# Designing a minibinder against a Bacteroidota four-helix bundle

We start with a 79-residue minibinder that lays its first helix across its target, a four-helix bundle protein from Bacteroidota. Nothing here is measured in a lab: structures and outcomes alike are computed.

Target: MAYQNFTDLDVYKECRQFRMAISLLVKARFPPDEKFRLADQILRSSRSITANIAEGHGRYYYKENIRFCRISRASLFETLEHLITAFDEKYISDEQLVDYKAKVDLCGRLLNGYINFLKKQQKPREEDG

Starting design: METLEDKLDLDNPLNQFFLMLYNIYKISQKKKGIEGKPTKEELIEFAEKYPKLFGDYIEEFKKNPEEISKLLDEFIEKL

Structure prediction before any mutation:
Amino acid sequence: MAYQNFTDLDVYKECRQFRMAISLLVKARFPPDEKFRLADQILRSSRSITANIAEGHGRYYYKENIRFCRISRASLFETLEHLITAFDEKYISDEQLVDYKAKVDLCGRLLNGYINFLKKQQKPREEDG
Amino acid sequence: METLEDKLDLDNPLNQFFLMLYNIYKISQKKKGIEGKPTKEELIEFAEKYPKLFGDYIEEFKKNPEEISKLLDEFIEKL
């Protein structure tokens, strides 16, 4: 089997698409006076999602990988909170909020599944000794 | 020692929802300069503010309020 780079992980691919969707939403909808405020915050949090998946993948220990994946998931939730803030400020529609929430949910399911996979990998296998 | 999150069954959609709701609420409160462990009532009230995001879970809560309230209490105690 060829070496699997973090860019080949399904969780990374989906979170990268979400990060790109956030960037497009900010450019299309956020007013210029938010450039160094909410726009900066959501771009940072969304970029942290993929960065932390990549950082964890490079770690030797599964426990460290899991820790970075949890930081990634926290950044995903922060991004959703910034989306809620953008909705409260009337920058995005309720249709956009719901659409992007669905993207958050998909990324969250993949992150949770990946974390569960990693947890199972760090446990000793009694049958194989 | 395992964290409380290490003990959560993340294949359970209810635990996924509680974790998401808790973290979003905590971030929202931190933006307002408010810290501290949320109450169950605060989390439910927050979810009710955004019915298009959380309406399906709110409807499940209304169908089984005592059971879901107990599970949410258990989640909060593990934090």

The binder's helix 1 covers target Phe77, Leu80 and Glu81. Its N-terminal loop reaches target Arg70 and Arg73, while its Tyr50 and the start of helix 3 sit near target Ile84, Asp88 and Leu97. Every change is made in the binder and compared with the working design, the best so far. Changes carry forward only when they improve on it.

## Design 1: Asp6→Val, Ile27→Leu

Problem: Is a gain, a loss or no change predicted from Asp6→Val with Ile27→Leu?

Solution: A predicted loss. In the loop, Val6 gives up aspartate's salt bridge to target Arg70 and the backbone hydrogen bond to target Lys119. On helix 1, Leu27 still rests on target Glu78 and Glu81, so suspicion falls on the missing charge.

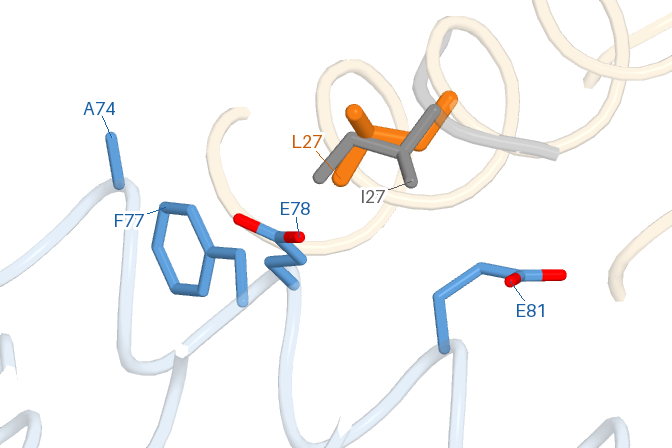
Ile27→Leu near target Phe77, Glu78 and Glu81, with the old side chain gray, the new one orange and target residues blue. Throughout, dashed lines are the polar contacts of just the one model drawn; the text follows the consensus of the predictions, so the two can differ.

## Design 2: Glu5→Tyr, Ile24→Phe

Problem: True or false: Glu5→Tyr with Ile24→Phe is expected to cost binding.

Solution: True; the predicted loss is large. Loop residue Glu5 pairs with target Arg70 and Arg73, and Ile24 on helix 1 meets target Leu80 and Glu81. With both made aromatic, the binder cannot be placed reliably, so crowding is only a guess.

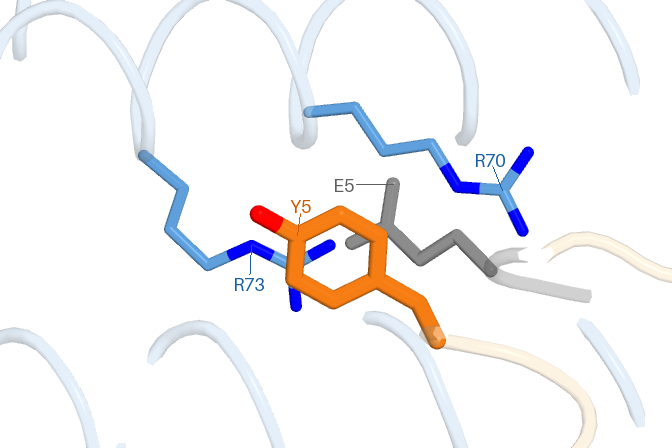
Glu5→Tyr beside target Arg70 and Arg73.

## Design 3: Leu8→Asp, Leu53→Ile

Problem: True or false: Leu8→Asp with Leu53→Ile strengthens predicted binding.

Solution: False; predicted binding is essentially unchanged. Loop residue 8, previously just brushing target Lys119, now bridges to target Arg70 and Arg73, but Glu5 loses those same bridges. On helix 3, Ile53 keeps target Ile84, Leu97 and Lys101 and adds Leu80.

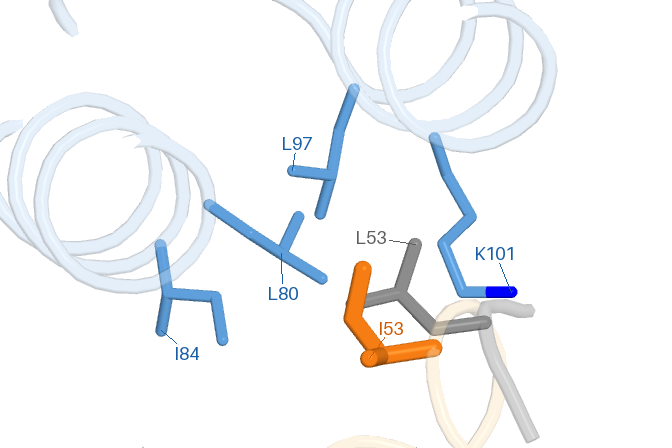
Leu53→Ile among target Leu80, Ile84, Leu97 and Lys101.

## Design 4: Leu19→Ile, Ser28→Pro

Problem: Do Leu19→Ile and Ser28→Pro bring a predicted gain, a loss or neither?

Solution: A large predicted loss. Ile19 largely lets go of target Arg73 and Phe77, which leucine lies against. Pro28 still meets target Glu81, but the binder's Lys31 loses its salt bridge there. Proline lacks a backbone NH and may distort helix 1.

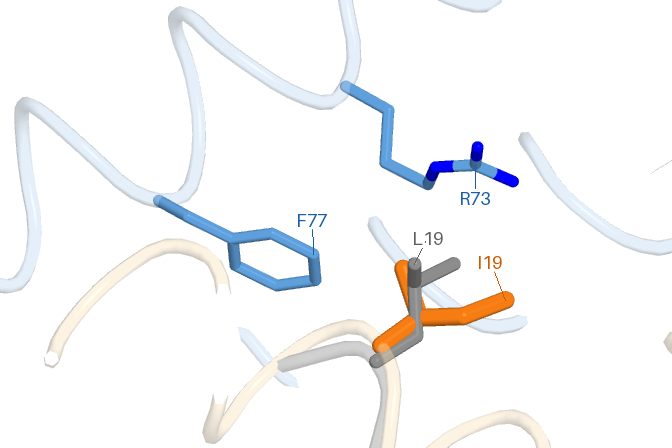
Leu19→Ile beside target Arg73 and Phe77.

## Design 5: Ile27→Tyr, Tyr50→Lys

Problem: True or false: Ile27→Tyr with Tyr50→Lys should weaken modelled binding.

Solution: True, modelled binding falls. Tyr27 keeps target Glu78 and Glu81, but the binder's Lys31 loses its bridge to Glu81. In its loop, Lys50 retains target Ile84 and drops tyrosine's hydrogen bond to target Asp88, despite offering an opposite charge.

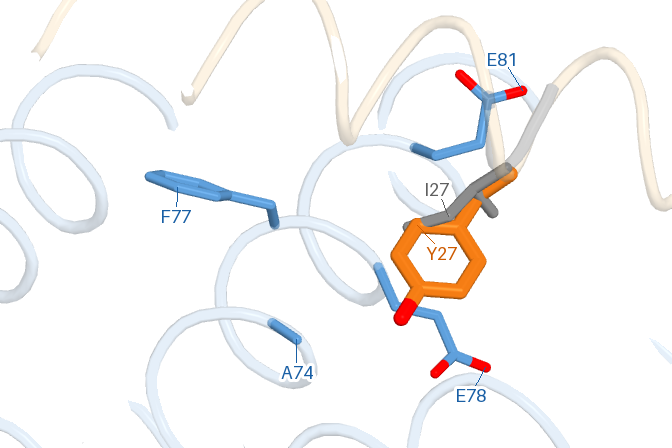
Ile27→Tyr near target Phe77, Glu78 and Glu81.

## Design 6: Met20→Tyr, Tyr50→Lys

Problem: True or false: Met20→Tyr with Tyr50→Lys improves predicted binding.

Solution: False; predicted binding is far weaker, and no dependable arrangement emerges. Tyr50's link to target Asp88 is removed again. Met20, on helix 1, fits among target Phe77, Leu80 and Lys101, where a rigid ring may be harder to accommodate.

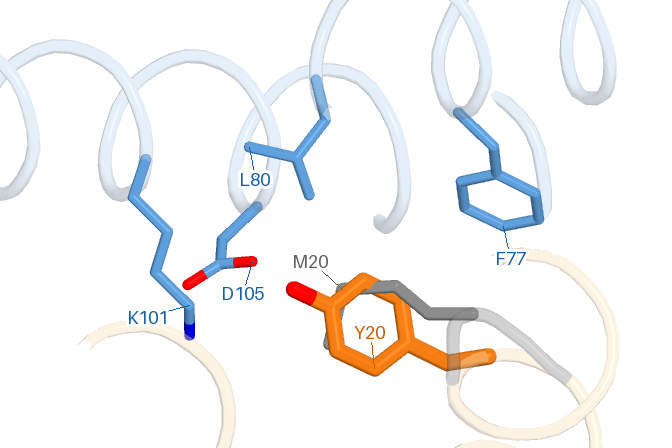
Met20→Tyr among target Phe77, Leu80, Lys101 and Asp105.

## Design 7: Asp6→Asn, Leu10→Ser

Problem: Gain, loss or no change in predicted binding from Asp6→Asn with Leu10→Ser?

Solution: A predicted loss. Neutral Asn6 trades the salt bridge to target Arg70 for a hydrogen bond, and small Ser10 gives up leucine's contact with target Asn112. The loop rearranges: the binder's Asp9 engages both target arginines, while its Glu5 releases Arg70.

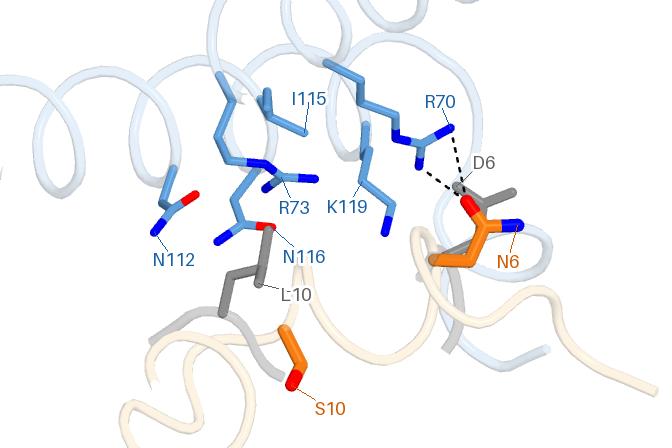
Asp6→Asn and Leu10→Ser near target Arg70, Asn112, Asn116 and Lys119.

## Design 8: Tyr57→Lys, Leu79→Ala

Problem: True or false: Tyr57→Lys with Leu79→Ala is expected to cost binding.

Solution: False; predicted binding improves, and this becomes the working design. Neither position 57, on helix 3, nor the binder's terminal position 79 touches the target consistently, before or after. The contacts do not explain the gain.

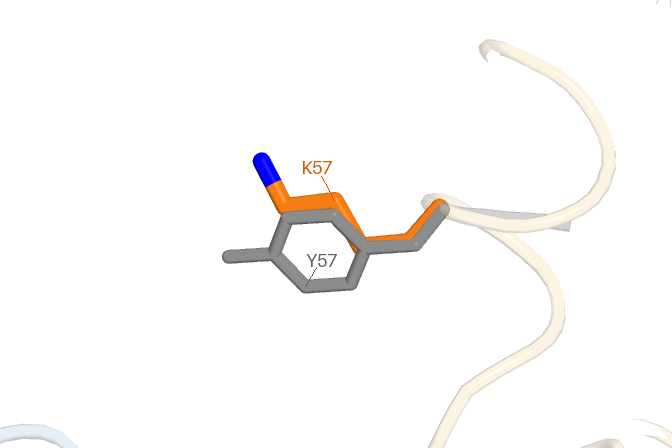
Tyr57→Lys, with no target residue close enough to be drawn.

## Design 9: Leu10→Tyr, Tyr50→His

Problem: True or false: Leu10→Tyr with Tyr50→His strengthens modelled binding.

Solution: False; modelled binding weakens. Leu10 now rests on target Ile115, and tyrosine swaps that for a hydrogen bond to target Arg73. The shorter His50 only grazes target Ile84, abandoning Tyr50's contacts with target Phe87 and Asp88.

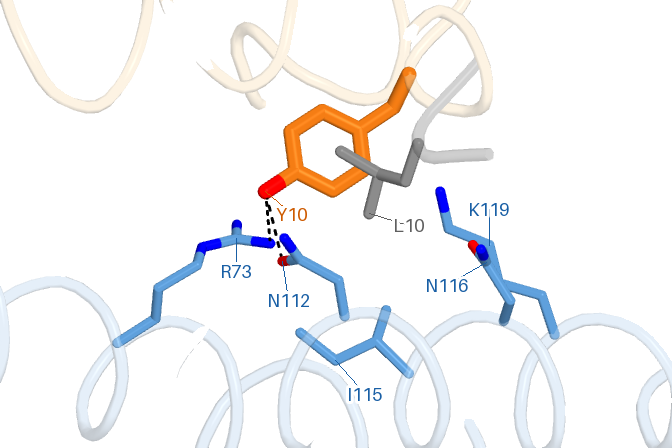
Leu10→Tyr near target Arg73, Asn112 and Ile115.

## Design 10: Leu19→Met, Lys52→Tyr

Problem: Is a gain, a loss or no change predicted from Leu19→Met with Lys52→Tyr?

Solution: A predicted loss. Met19 keeps target Arg73 and Phe77. On helix 3, Tyr52 retains target Val98 but loses lysine's packing and salt bridge with target Asp94. Giving these up without gaining other packing may be the cost.

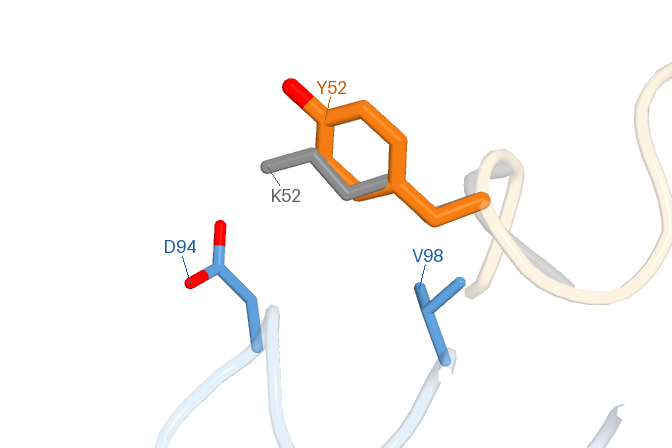
Lys52→Tyr beside target Asp94 and Val98.

## Design 11: Gln16→His, Tyr50→Lys

Problem: True or false: Gln16→His with Tyr50→Lys should reduce predicted binding.

Solution: True, predicted binding drops. On helix 1, Gln16 only skims the target, whereas His16 meets target Phe77 and Gly108 and hydrogen-bonds to Asn112. Lys50, however, loses target Phe87 and Asp88, which plausibly outweighs those additions.

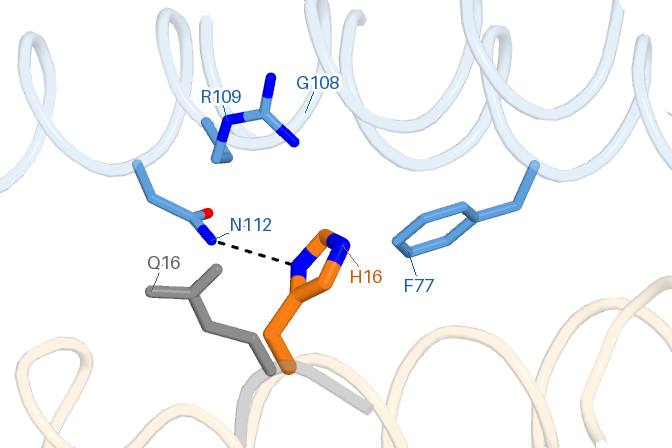
Gln16→His among target Phe77, Gly108, Arg109 and Asn112.

## Design 12: Glu5→Arg, Ile24→Val

Problem: True or false: Glu5→Arg with Ile24→Val improves predicted binding.

Solution: False; predicted binding stays about level. The smaller Val24 preserves contact with target Phe77, Leu80 and Glu81. Arg5 forfeits the salt bridges to target Arg70 and Arg73, so those appear dispensable here.

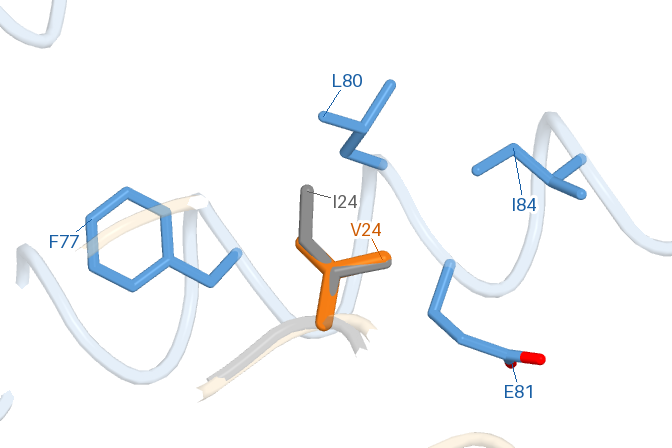
Ile24→Val among target Phe77, Leu80, Glu81 and Ile84.

## Design 13: Asp11→Met, Lys31→Leu

Problem: Do Asp11→Met and Lys31→Leu bring a predicted gain, a loss or neither?

Solution: A predicted loss. In the loop, Met11 replaces a hydrogen bond to target Asn116 with simple packing. On helix 1, Leu31 cannot reproduce lysine's salt bridge to target Glu81 or its hydrogen bonds to His82 and Thr85. That polar patch probably needs a polar partner.

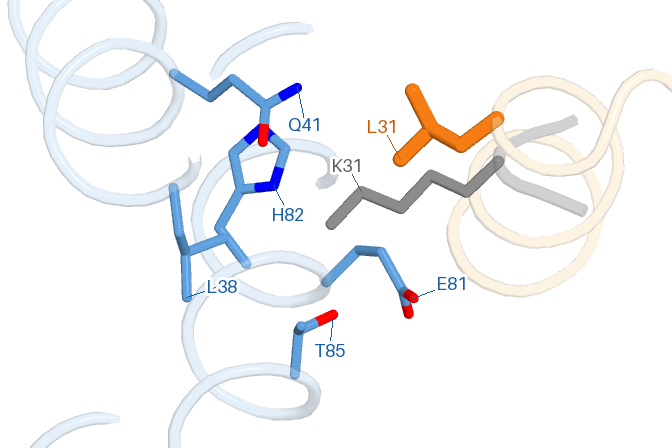
Lys31→Leu near target Glu81, His82 and Thr85.

## Design 14: Leu10→Phe, Leu53→Glu

Problem: True or false: Leu10→Phe with Leu53→Glu is expected to cost binding.

Solution: False; predicted binding holds about steady. Phe10 leaves target Ile115. Glu53 loses target Ile84 and brings like charge near Asp94, but stays on Leu97 and Lys101 and adds a backbone hydrogen bond to the latter. The contacts do not fully explain this tolerance.

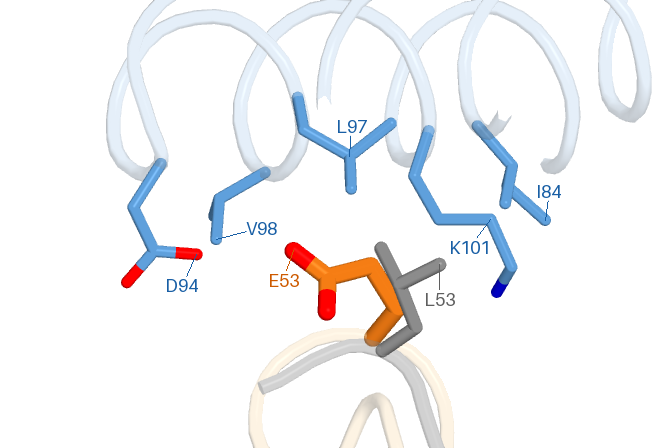
Leu53→Glu near target Ile84, Asp94, Leu97 and Lys101.

## Design 15: Ser28→Arg, Leu53→Gln

Problem: True or false: Ser28→Arg with Leu53→Gln strengthens modelled binding.

Solution: False; modelled binding falls sharply. Arg28 adds salt bridges to target Glu81 and Asp88, but the binder's Lys31 loses its hydrogen bonds to target His82 and Thr85. Gln53 drops target Ile84, as the tolerated glutamate does, so arginine disturbing Lys31 is the likelier cause.

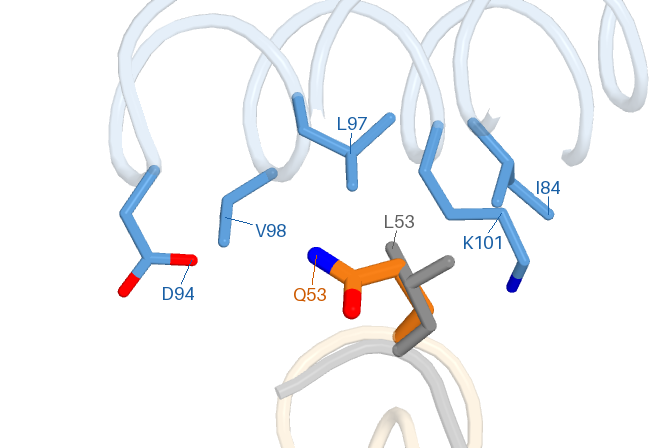
Leu53→Gln near target Ile84, Leu97 and Lys101.

## Design 16: Met20→Tyr, Ile27→Tyr

Problem: Gain, loss or no change in predicted binding from Met20→Tyr with Ile27→Tyr?

Solution: A large predicted loss. Both tyrosines keep the old contacts and add hydrogen bonds, Tyr20 to target Asp105 and Tyr27 to target Glu78. Yet the binder's Leu19 leaves target Arg73 and Phe77, and its Lys31 loses the Glu81 bridge. The bulky rings may unseat helix 1.

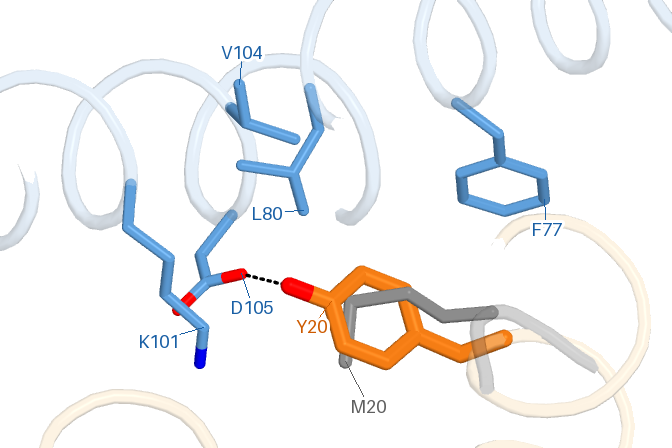
Met20→Tyr among target Phe77, Leu80, Lys101 and Asp105.

## Design 17: Ile24→Val, Lys52→Ile

Problem: True or false: Ile24→Val with Lys52→Ile should weaken predicted binding.

Solution: False; predicted binding rises, and both changes enter the working design. Val24 keeps isoleucine's contacts. Ile52 surrenders the salt bridge to target Asp94 but still touches Asp94 and Val98, and adds Phe87 and Leu97. This wider hydrophobic contact, which Tyr52 lacks, may explain the gain, though neither change is tested alone.

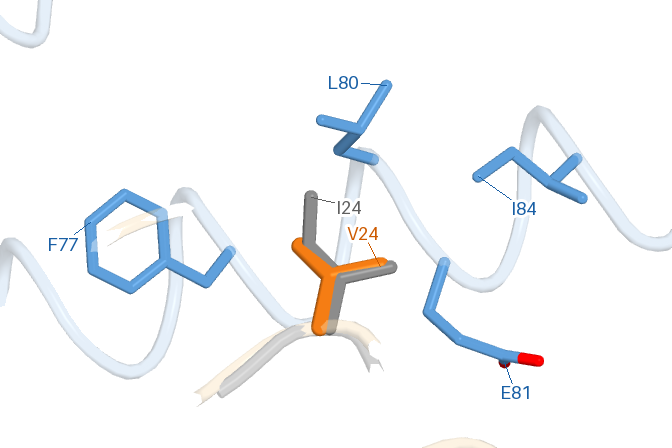
Ile24→Val among target Phe77, Leu80, Glu81 and Ile84.

## Design 18: Asp6→Glu, Tyr50→Phe

Problem: True or false: Asp6→Glu with Tyr50→Phe improves predicted binding.

Solution: False; predicted binding declines. Glu6 preserves the salt bridge to target Arg70. Phe50 stays on target Ile84 but has no hydroxyl to offer target Asp88, suggesting that this hydrogen bond matters.

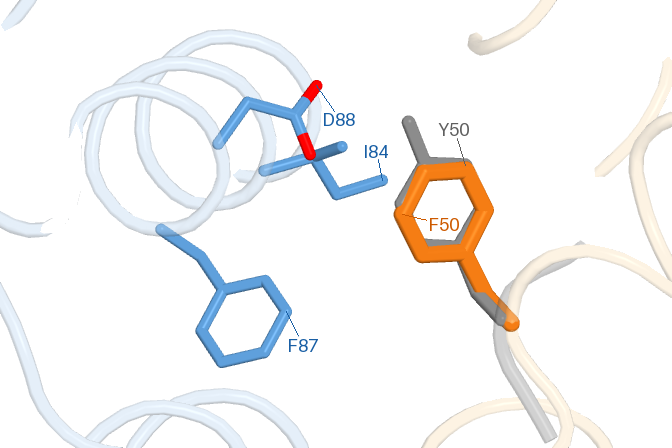
Tyr50→Phe beside target Ile84, Phe87 and Asp88.

## Design 19: Leu19→Phe, Leu53→Ile

Problem: Is a gain, a loss or no change predicted from Leu19→Phe with Leu53→Ile?

Solution: Essentially no predicted change. Phe19 covers target Arg73 and Phe77 as leucine does, and Ile53 again adds target Leu80. Elsewhere, the binder's Gln16 slips off target Asn112. Both hydrophobic swaps appear tolerated.

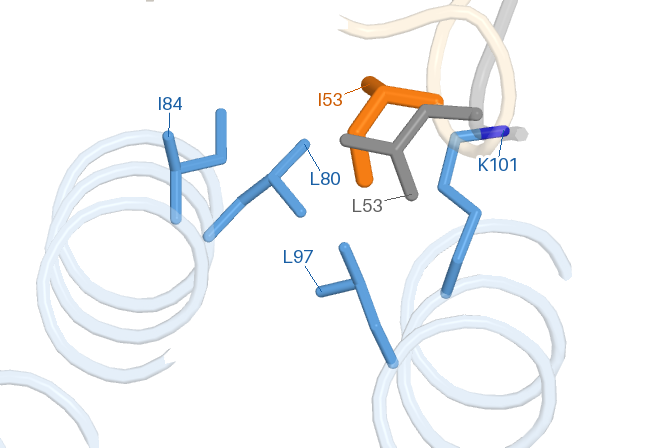
Leu53→Ile among target Leu80, Ile84, Leu97 and Lys101.

## The final design

The best is design 17, carrying Ile24→Val, Lys52→Ile, Tyr57→Lys and Leu79→Ala. It is predicted to bind better than the start, with a confidently modelled interface.

Final design: METLEDKLDLDNPLNQFFLMLYNVYKISQKKKGIEGKPTKEELIEFAEKYPILFGDKIEEFKKNPEEISKLLDEFIEKA

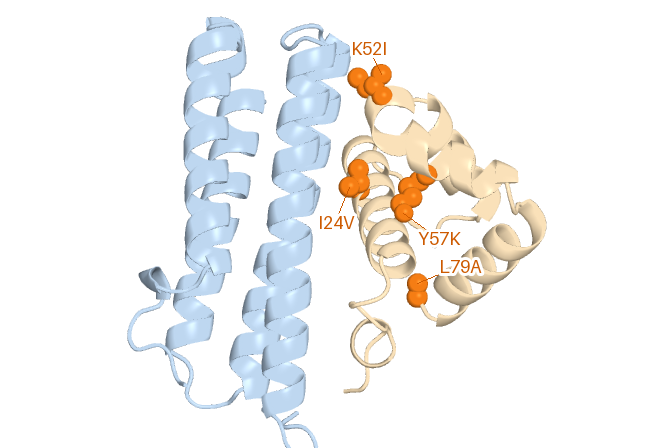
The final complex, with the target pale blue, the binder pale orange and side chains that differ from the start as orange spheres.

## What this target wants

Because changes come in pairs, these preferences are inferences. The predictions favor a hydrophobic face on the binder's helix 1 over target Phe77 and Leu80: leucine or phenylalanine at 19, methionine at 20, valine or isoleucine at 24, and isoleucine at 27. Binder Ile52 extends the packing to target Phe87, Leu97 and Val98, while position 53 is more forgiving.

Around that core, they favor binder Lys31 against target Glu81, His82 and Thr85, binder Tyr50 hydrogen-bonded to target Asp88, and binder Asp6 facing target Arg70. Every design replacing one of these three fares worse.

They disfavor aromatic rings at binder positions 20, 24 and 27, and proline or arginine at 28. A new hydrogen bond or salt bridge is not expected to help if it displaces the contacts that seat helix 1.